A tryptophan, set in a helix with a histidine and an arginine one turn away, was the landmark of this site on the DUF1569 domain-containing protein from Terriglobus. Beside it ran a strip of leucines, alanines and phenylalanines with charged residues along its edges.

The target sequence was: MTAAQAVCHMTDSLLYGLNRRTIHTRIKPPLPVGVYKWLALNFPTKWPKGVPTTPEMKQGVGGTPPAEFQCDREALLQALDAFAANREDWPPHPIFAGMTTGEWHRWAWLHTDHHLRQFGR

The starting design, a 68-residue minibinder, was: MTREELKRRVAEARARYEAEVAALRRELAAATSDEERERLRKEITYRYYKNRFARTRGELEFYLRQLQ

The predicted pose of the binder on its target:
């Protein structure tokens, strides 16, 4: 995934959490969902490569394709700010199902950090 | 944005976070009901993740503006 694609992917994911994007697909985890969620959010400090995503958010499939990079960057930064301020009305996560505000914010931090590492950080 | 500007923004955000949490911890220590204690713990948790999120957002912005 290119840097431009990663920007769009992160924005799609944040907009879903803000109820500004629709996702119908669920991903069945290899463990009971509560156990899988706890491990993903609490145990590793860094997520492994190859974490699954839904077709609706996958670049080259249903994910929003890159456009002008400067515009895509600003959209991401705005989505991050809106996400950080949001405290209620969360949708179910496509993998983890129901999550609290604290869990969503921790997810957003881990998800963003994961993609930052893919930029060579 | 420069690396120095990023460091300043992060330090300012951390200072605000530390001050807010210190005030909330004082309120928590003085709380007399389980409902108020639960509310204050949730507020402290929110501040914790907001602070971590602000740091990651700053690093992300710094990196993306260099790619142009």
């Amino acid at each position: 995934m290119t840097a431009a694609q990663a920007v769009c992917h992160m924005t799609d994911s944040l907009l879903y959490g803000l109820n500004r994007r629709t996702i119908h697909t669920r991903i069945k985890p290899p463990l009971p969902v509560g156990v899988y969620k706890w491990l993903a959010l609490n145990f590793p400090t860094k997520w492994p490569k190859g974490v699954p995503t839904t077709p609706e958010m996958k670049q080259g499939v249903g994910g929003t394709p890159p456009a002008e990079f400067q515009c895509d960057r600003e959209a991401l930064l705005q989505a991050l700010d809106a996400f950080a301020a949001n405290r209620e009305d969360w949708p179910p996560h496509p993998i983890f199902a129901g999550m609290t505000t604290g869990e969503w914010h921790r997810w957003a931090w881990l998800h963003t950090d994961h993609h930052l590492r893919q930029f060579g950080r | 944005m420069t690396r120095e500007e990023l460091k300043r923004r992060v330090a300012e955000a951390r200072a605000r976070y530390e001050a807010e949490v210190a005030a909330l911890r004082r309120e928590l220590a003085a709380a007399t009901s389980d409902e108020e204690r639960e509310r204050l713990r949730k507020e402290i948790t929110y501040r914790y993740y907001k602070n971590r999120f602000a740091r990651t957002r700053g690093e992300l912005e710094f990196y993306l503006r260099q790619l142009q």

The binder met the target with its second helix. Each step made one or two replacements in the reference, the best design up to that point. All structures and changes in binding described here were computed, from a model's assessment of each predicted interface, and none was measured.

The first step, Y46R+F53Y, made the modelled interaction far weaker. Binder Y46 had rested against target R87 and H105, and binder F53 among target L80, A84, A108 and W109, but the variant could not be placed reliably. A positive charge near R87 or a hydroxyl in a nonpolar pocket could each have contributed.

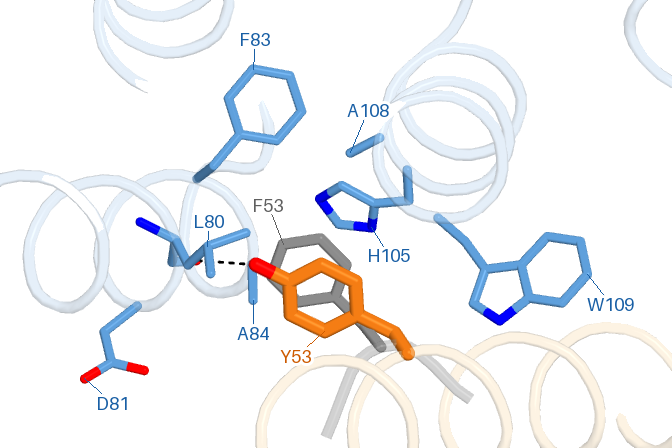
F53Y, with the old side chain in gray, the new one in orange, and target residues including L80, A84 and W109 in blue. These views use one predicted model apiece and draw its polar contacts as dashes; a bond that most other predictions lack is treated as absent in the text.

L60A+R65E left predicted affinity about the same. Binder L60 had touched target L76, L116 and F119, whereas alanine reached only L116. Binder R65 had paired with target E74 while lying near the like charge of R73, which the new glutamate only grazed. Either both replacements were tolerated or their effects cancelled.

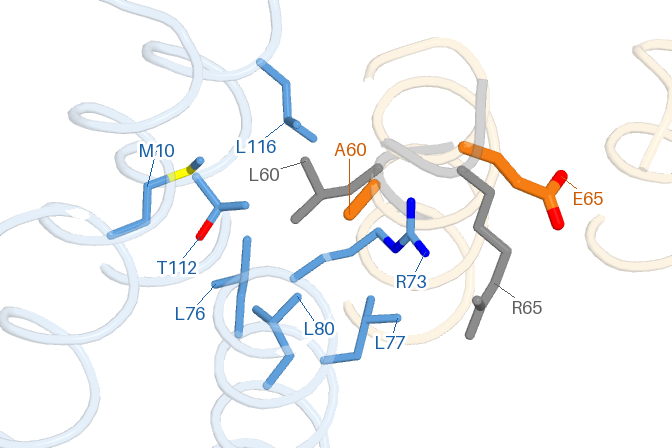
L60A+R65E with target R73, L76 and L116.

With E43D, predicted affinity was lower. The binder's glutamate had formed a salt bridge with target R87, which aspartate scarcely reached. The charge was unchanged, so the likely cost was the missing methylene group.

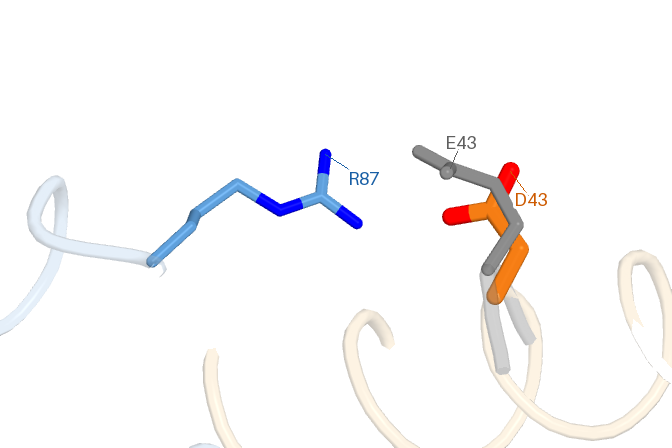
E43D beside target R87.

K50A came out behind in the prediction. The lysine, on the binder's second helix, had no persistent partner, and alanine only brushed target H105. These contacts did not explain the loss.

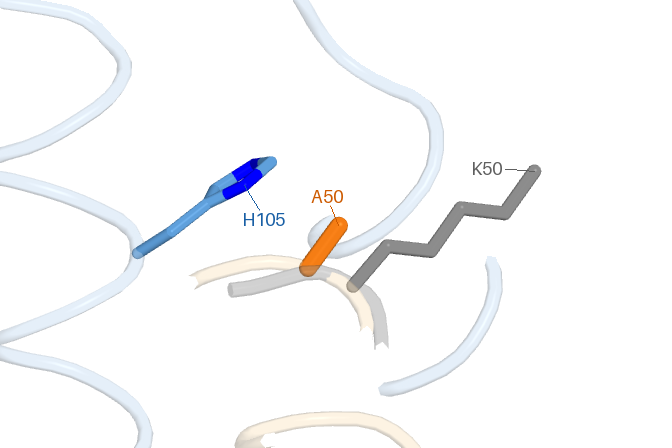
K50A beside target H105.

The modelled interaction became much weaker with E59A+L60Y. The replacements removed the binder's salt bridge to target R121 and its leucine against target L76, L116 and F119, and no dependable complex emerged. Tyrosine may have been too bulky or polar there, though its effect could not be separated from the lost charge.

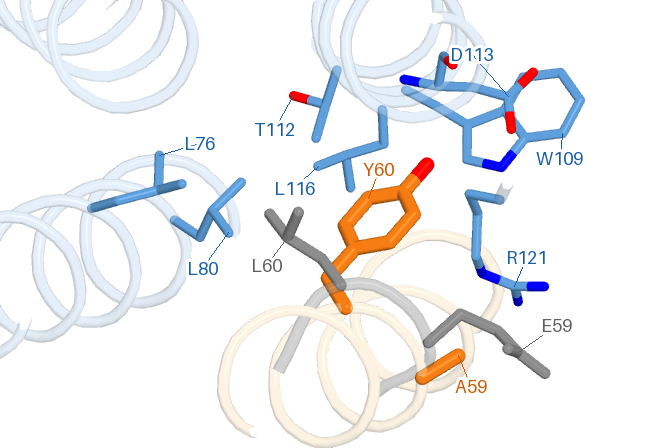
E59A+L60Y with target L76, L116 and R121.

R52W lowered predicted affinity. Both side chains lay against target W109, so the indole found no new partner, although binder F53 gained a contact with target F83. Arginine may have offered W109 a cation–π interaction that a second aromatic ring could not replace.

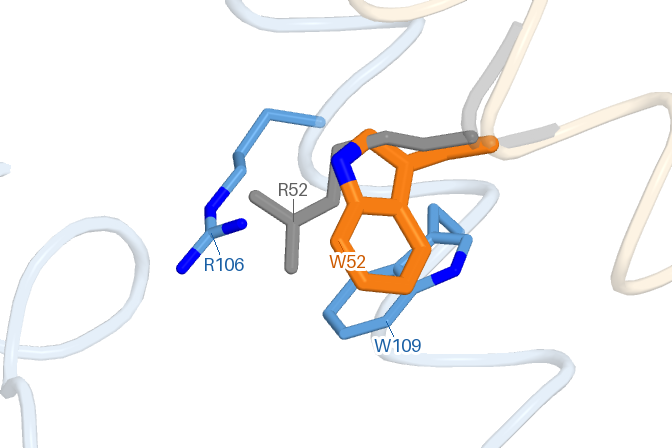
R52W near target R106 and W109.

L60N fell far behind in the prediction. Leucine had sat against target L76, L116 and F119, and with asparagine the binder's placement became uncertain. Since alanine had been tolerated here alongside R65E, the probable difficulty was burying a polar amide, more than losing bulk.

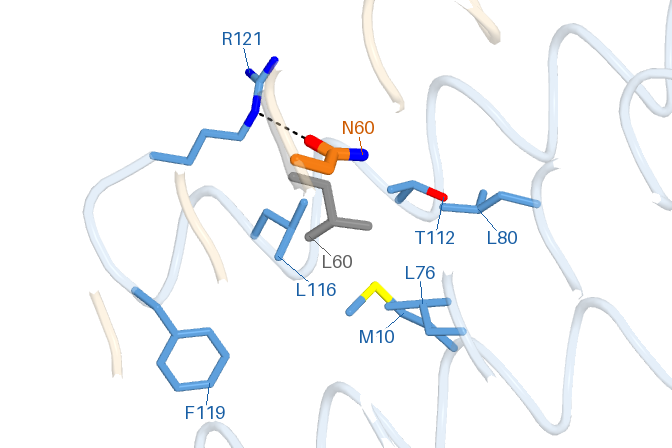
L60N among target L76, L80, L116 and F119.

A19R+T56I strengthened the modelled interaction and became the reference. Binder T56 had hydrogen-bonded to target W109 and touched T112; isoleucine gave up that bond but lay against W109, T112, D113 and L116. Binder L60 also reached target L77. Position 19, on the binder's first helix, had no lasting contact before or after, so broader nonpolar packing at 56 was the likelier cause, although neither replacement was tested alone.

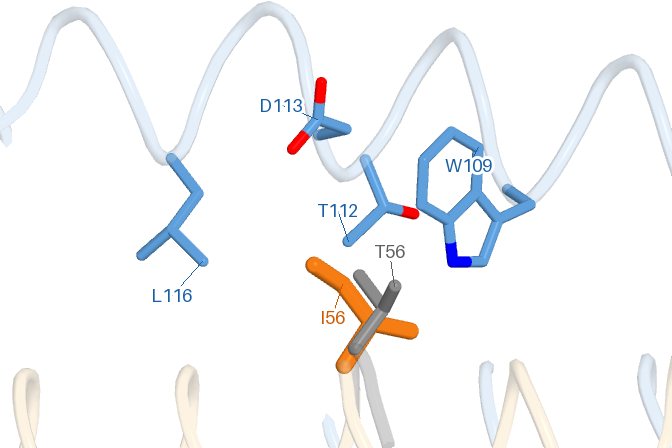
T56I with target W109, T112, D113 and L116.

After I56F, predicted affinity was far lower. Phenylalanine kept target W109, T112 and D113 but lost L116, which binder L60 picked up. Binder R52, F53 and L64 also lost touch with target W109, H105 and V7, respectively. Changes spread so widely suggested that the large ring had shifted the helix in its seat.

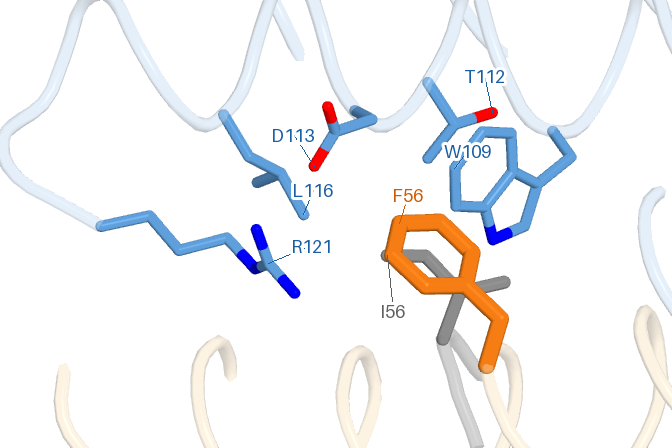
I56F with target W109, T112, D113 and L116.

R57Y greatly weakened the modelled interaction. The binder's arginine had lain along target L77 and L80 while forming a salt bridge with D81, and the variant had no well-defined binding mode. Arginine's hydrocarbon stem and charged tip apparently suited this border between nonpolar and acidic surface, where tyrosine could supply no matching charge.

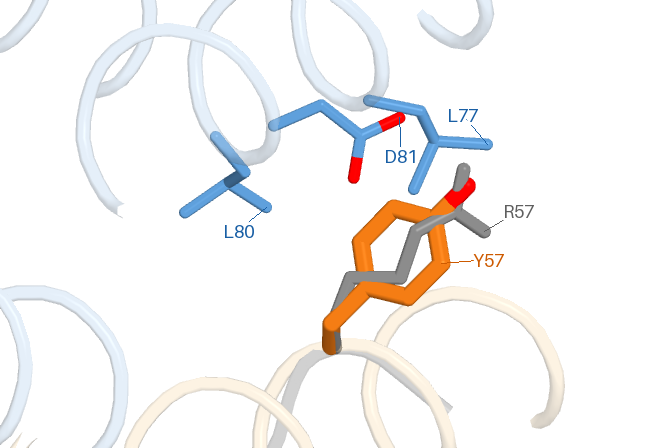
R57Y beside target L77, L80 and D81.

R52F+F53S came out far behind in the prediction. Binder R52 had covered target W109, and binder F53 had fitted among target L80, A84, H105 and A108; without them, no reliable arrangement was found. Serine would leave that pocket largely empty, though losing the arginine may also have mattered.

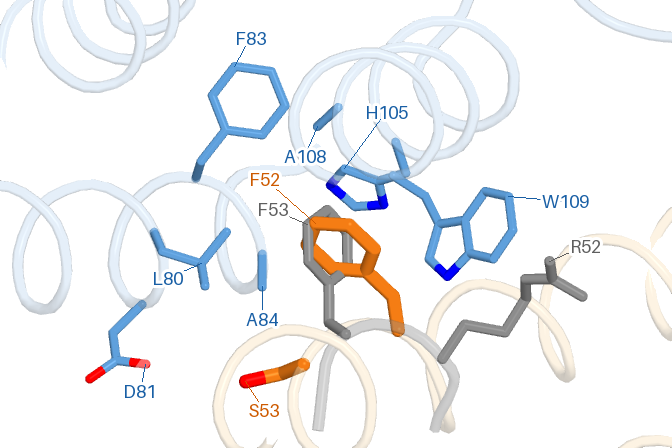
R52F+F53S with target L80, A84, H105, A108 and W109.

Predicted affinity dropped sharply with L60E. In the reference, this binder leucine touched target L76, L77 and F119, none of which could compensate a buried charge. The variant could not be positioned with confidence, which, as with asparagine, pointed to the cost of stripping water from a polar group.

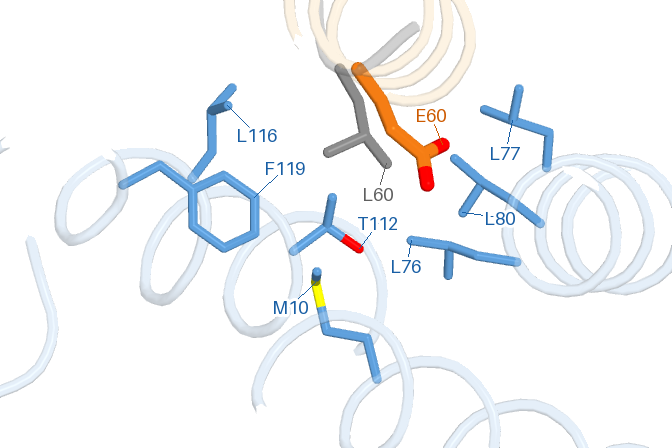
L60E, laid onto the earlier design's pose, with target L76, L77 and F119.

F53A+R57P made the modelled interaction much weaker. The pair removed both the binder's ring against target L80, A84, H105 and A108 and its salt bridge to target D81, leaving the complex unresolved. Proline could also have distorted the helix, so the loss had several possible sources.

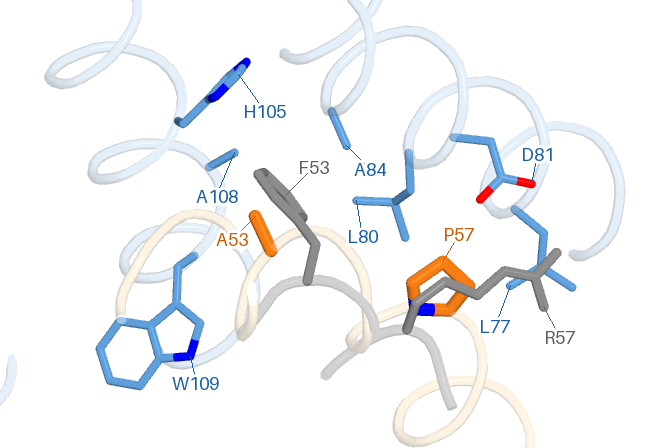
F53A+R57P with target L77, L80, D81, A84 and A108.

Y46F raised predicted affinity and joined A19R+T56I in the reference. The ring kept its contacts with target R87 and H105 and added A85. Elsewhere, binder F53 gained target F83, while binder L60 lost target L77. Removing the hydroxyl, which had made no hydrogen bond to the target, probably let the ring settle more closely.

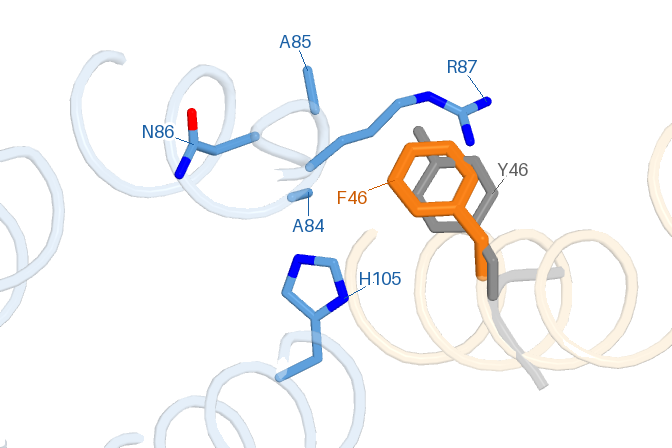
Y46F beside target A85, R87 and H105.

Y49W+E59S came out about level in the prediction and was not kept. Binder Y49 had lain against target H105 and R106, hydrogen-bonding to the latter. Tryptophan exchanged that bond for contact with target W109, which also gained a backbone hydrogen bond involving binder R52. At binder position 59, glutamate and serine alike only skimmed target L116. Gains and losses may have balanced.

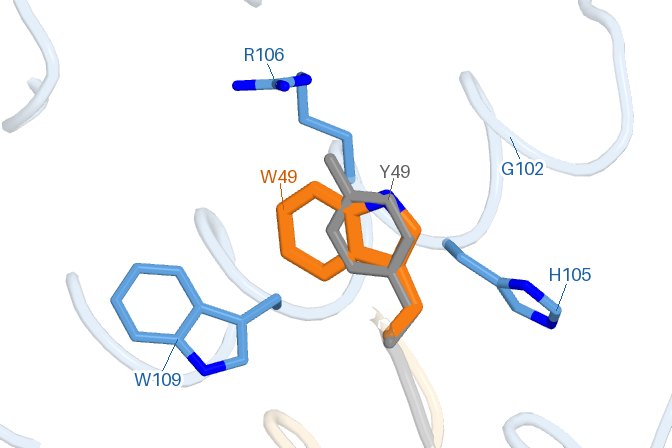
Y49W near target H105, R106 and W109.

For E43I+I56F, predicted affinity was much lower. The binder gave up its salt bridge to target R87 and its isoleucine against target W109, T112 and D113, and no trustworthy placement remained. The result agreed with the earlier single replacements at both positions, without showing how the cost was shared.

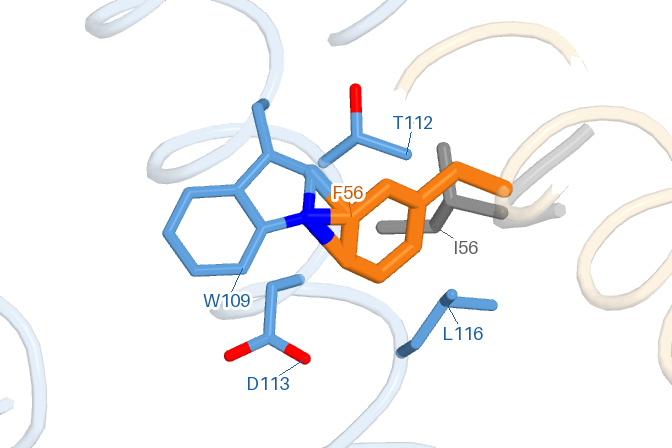
I56F among target W109, T112, D113 and L116.

F53Y, this time alone, weakened the modelled interaction. Tyrosine retained target L80, A84, H105 and A108 but lost F83, and new contacts from binder L60 to target M10 and L77 did not make up the difference. The pocket seemed to accept the ring but disfavor its hydroxyl. The milder loss than in the first step hinted that Y46R had added to the damage there, although the references differed.

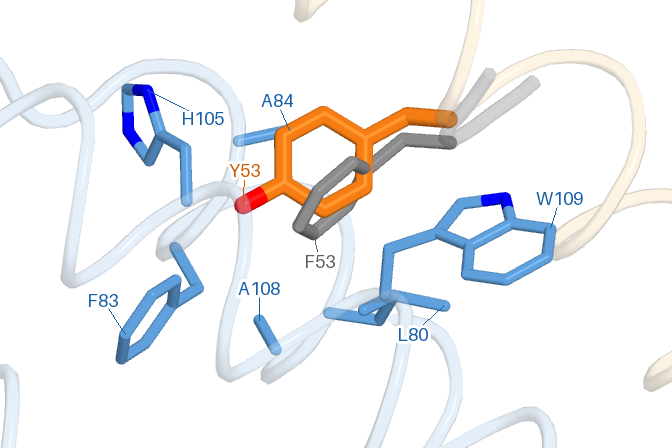
F53Y with target L80, F83, A84, H105 and A108.

K7E+N51E came out ahead in the prediction and became the reference. Neither position 7, on the binder's first helix, nor position 51, on its second, made sustained contact with the target before or after, so the contacts offered no explanation. A more negative overall charge or a better-stabilized binder fold was possible, but neither was demonstrated.

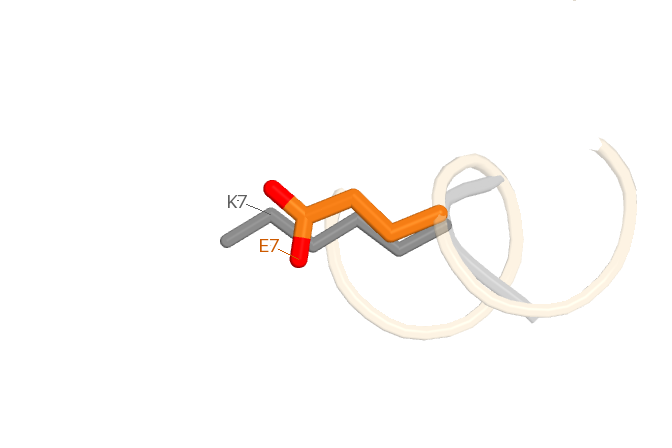
K7E, with no target residue close enough to be drawn.

The best design overall thus carried K7E+A19R+Y46F+N51E+T56I. It came out far ahead of the starting design in the prediction, with a confidently modelled interface.

Its sequence was: MTREELERRVAEARARYEREVAALRRELAAATSDEERERLRKEITFRYYKERFARIRGELEFYLRQLQ

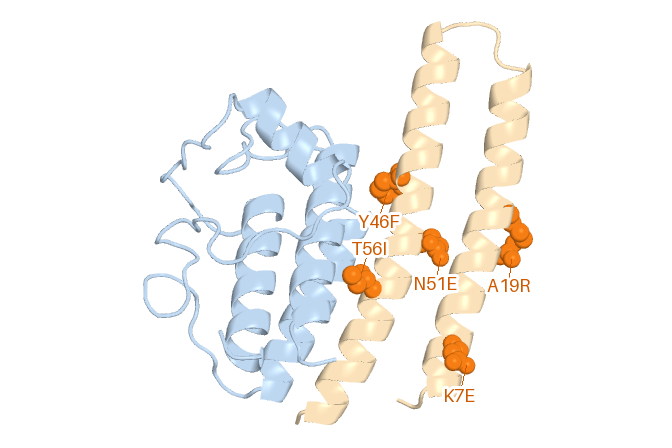
The final complex, with the target in pale blue, the binder in pale orange and side chains that differ from the start as orange spheres.

The predictions favored a helix with a closely fitted nonpolar center. On the binder, that meant phenylalanine at 53 for the pocket around target L80, F83 and A108, isoleucine at 56 beside target W109 and T112, and an aliphatic residue at 60 toward target L76 and F119. Phenylalanine was also preferred to tyrosine at binder position 46. Around this center, the favored binder side chains were long and charged: E43 reaching target R87, R57 pairing with target D81, and R52 lying against target W109. Binder Y63, L64 and L67 extended the interface over target F119 and F69 but were never varied, while binder positions 49, 59 and 65 accepted some change in paired replacements.

The predictions disfavored polar or charged groups at binder position 60, a large ring at 56, a hydroxyl or a small side chain at 53, a shortened acid at 43, and aromatic substitutes for the arginines at 52 and 57. For reasons the contacts did not reveal, they also favored keeping the binder's K50 and adding the pair of glutamates at 7 and 51.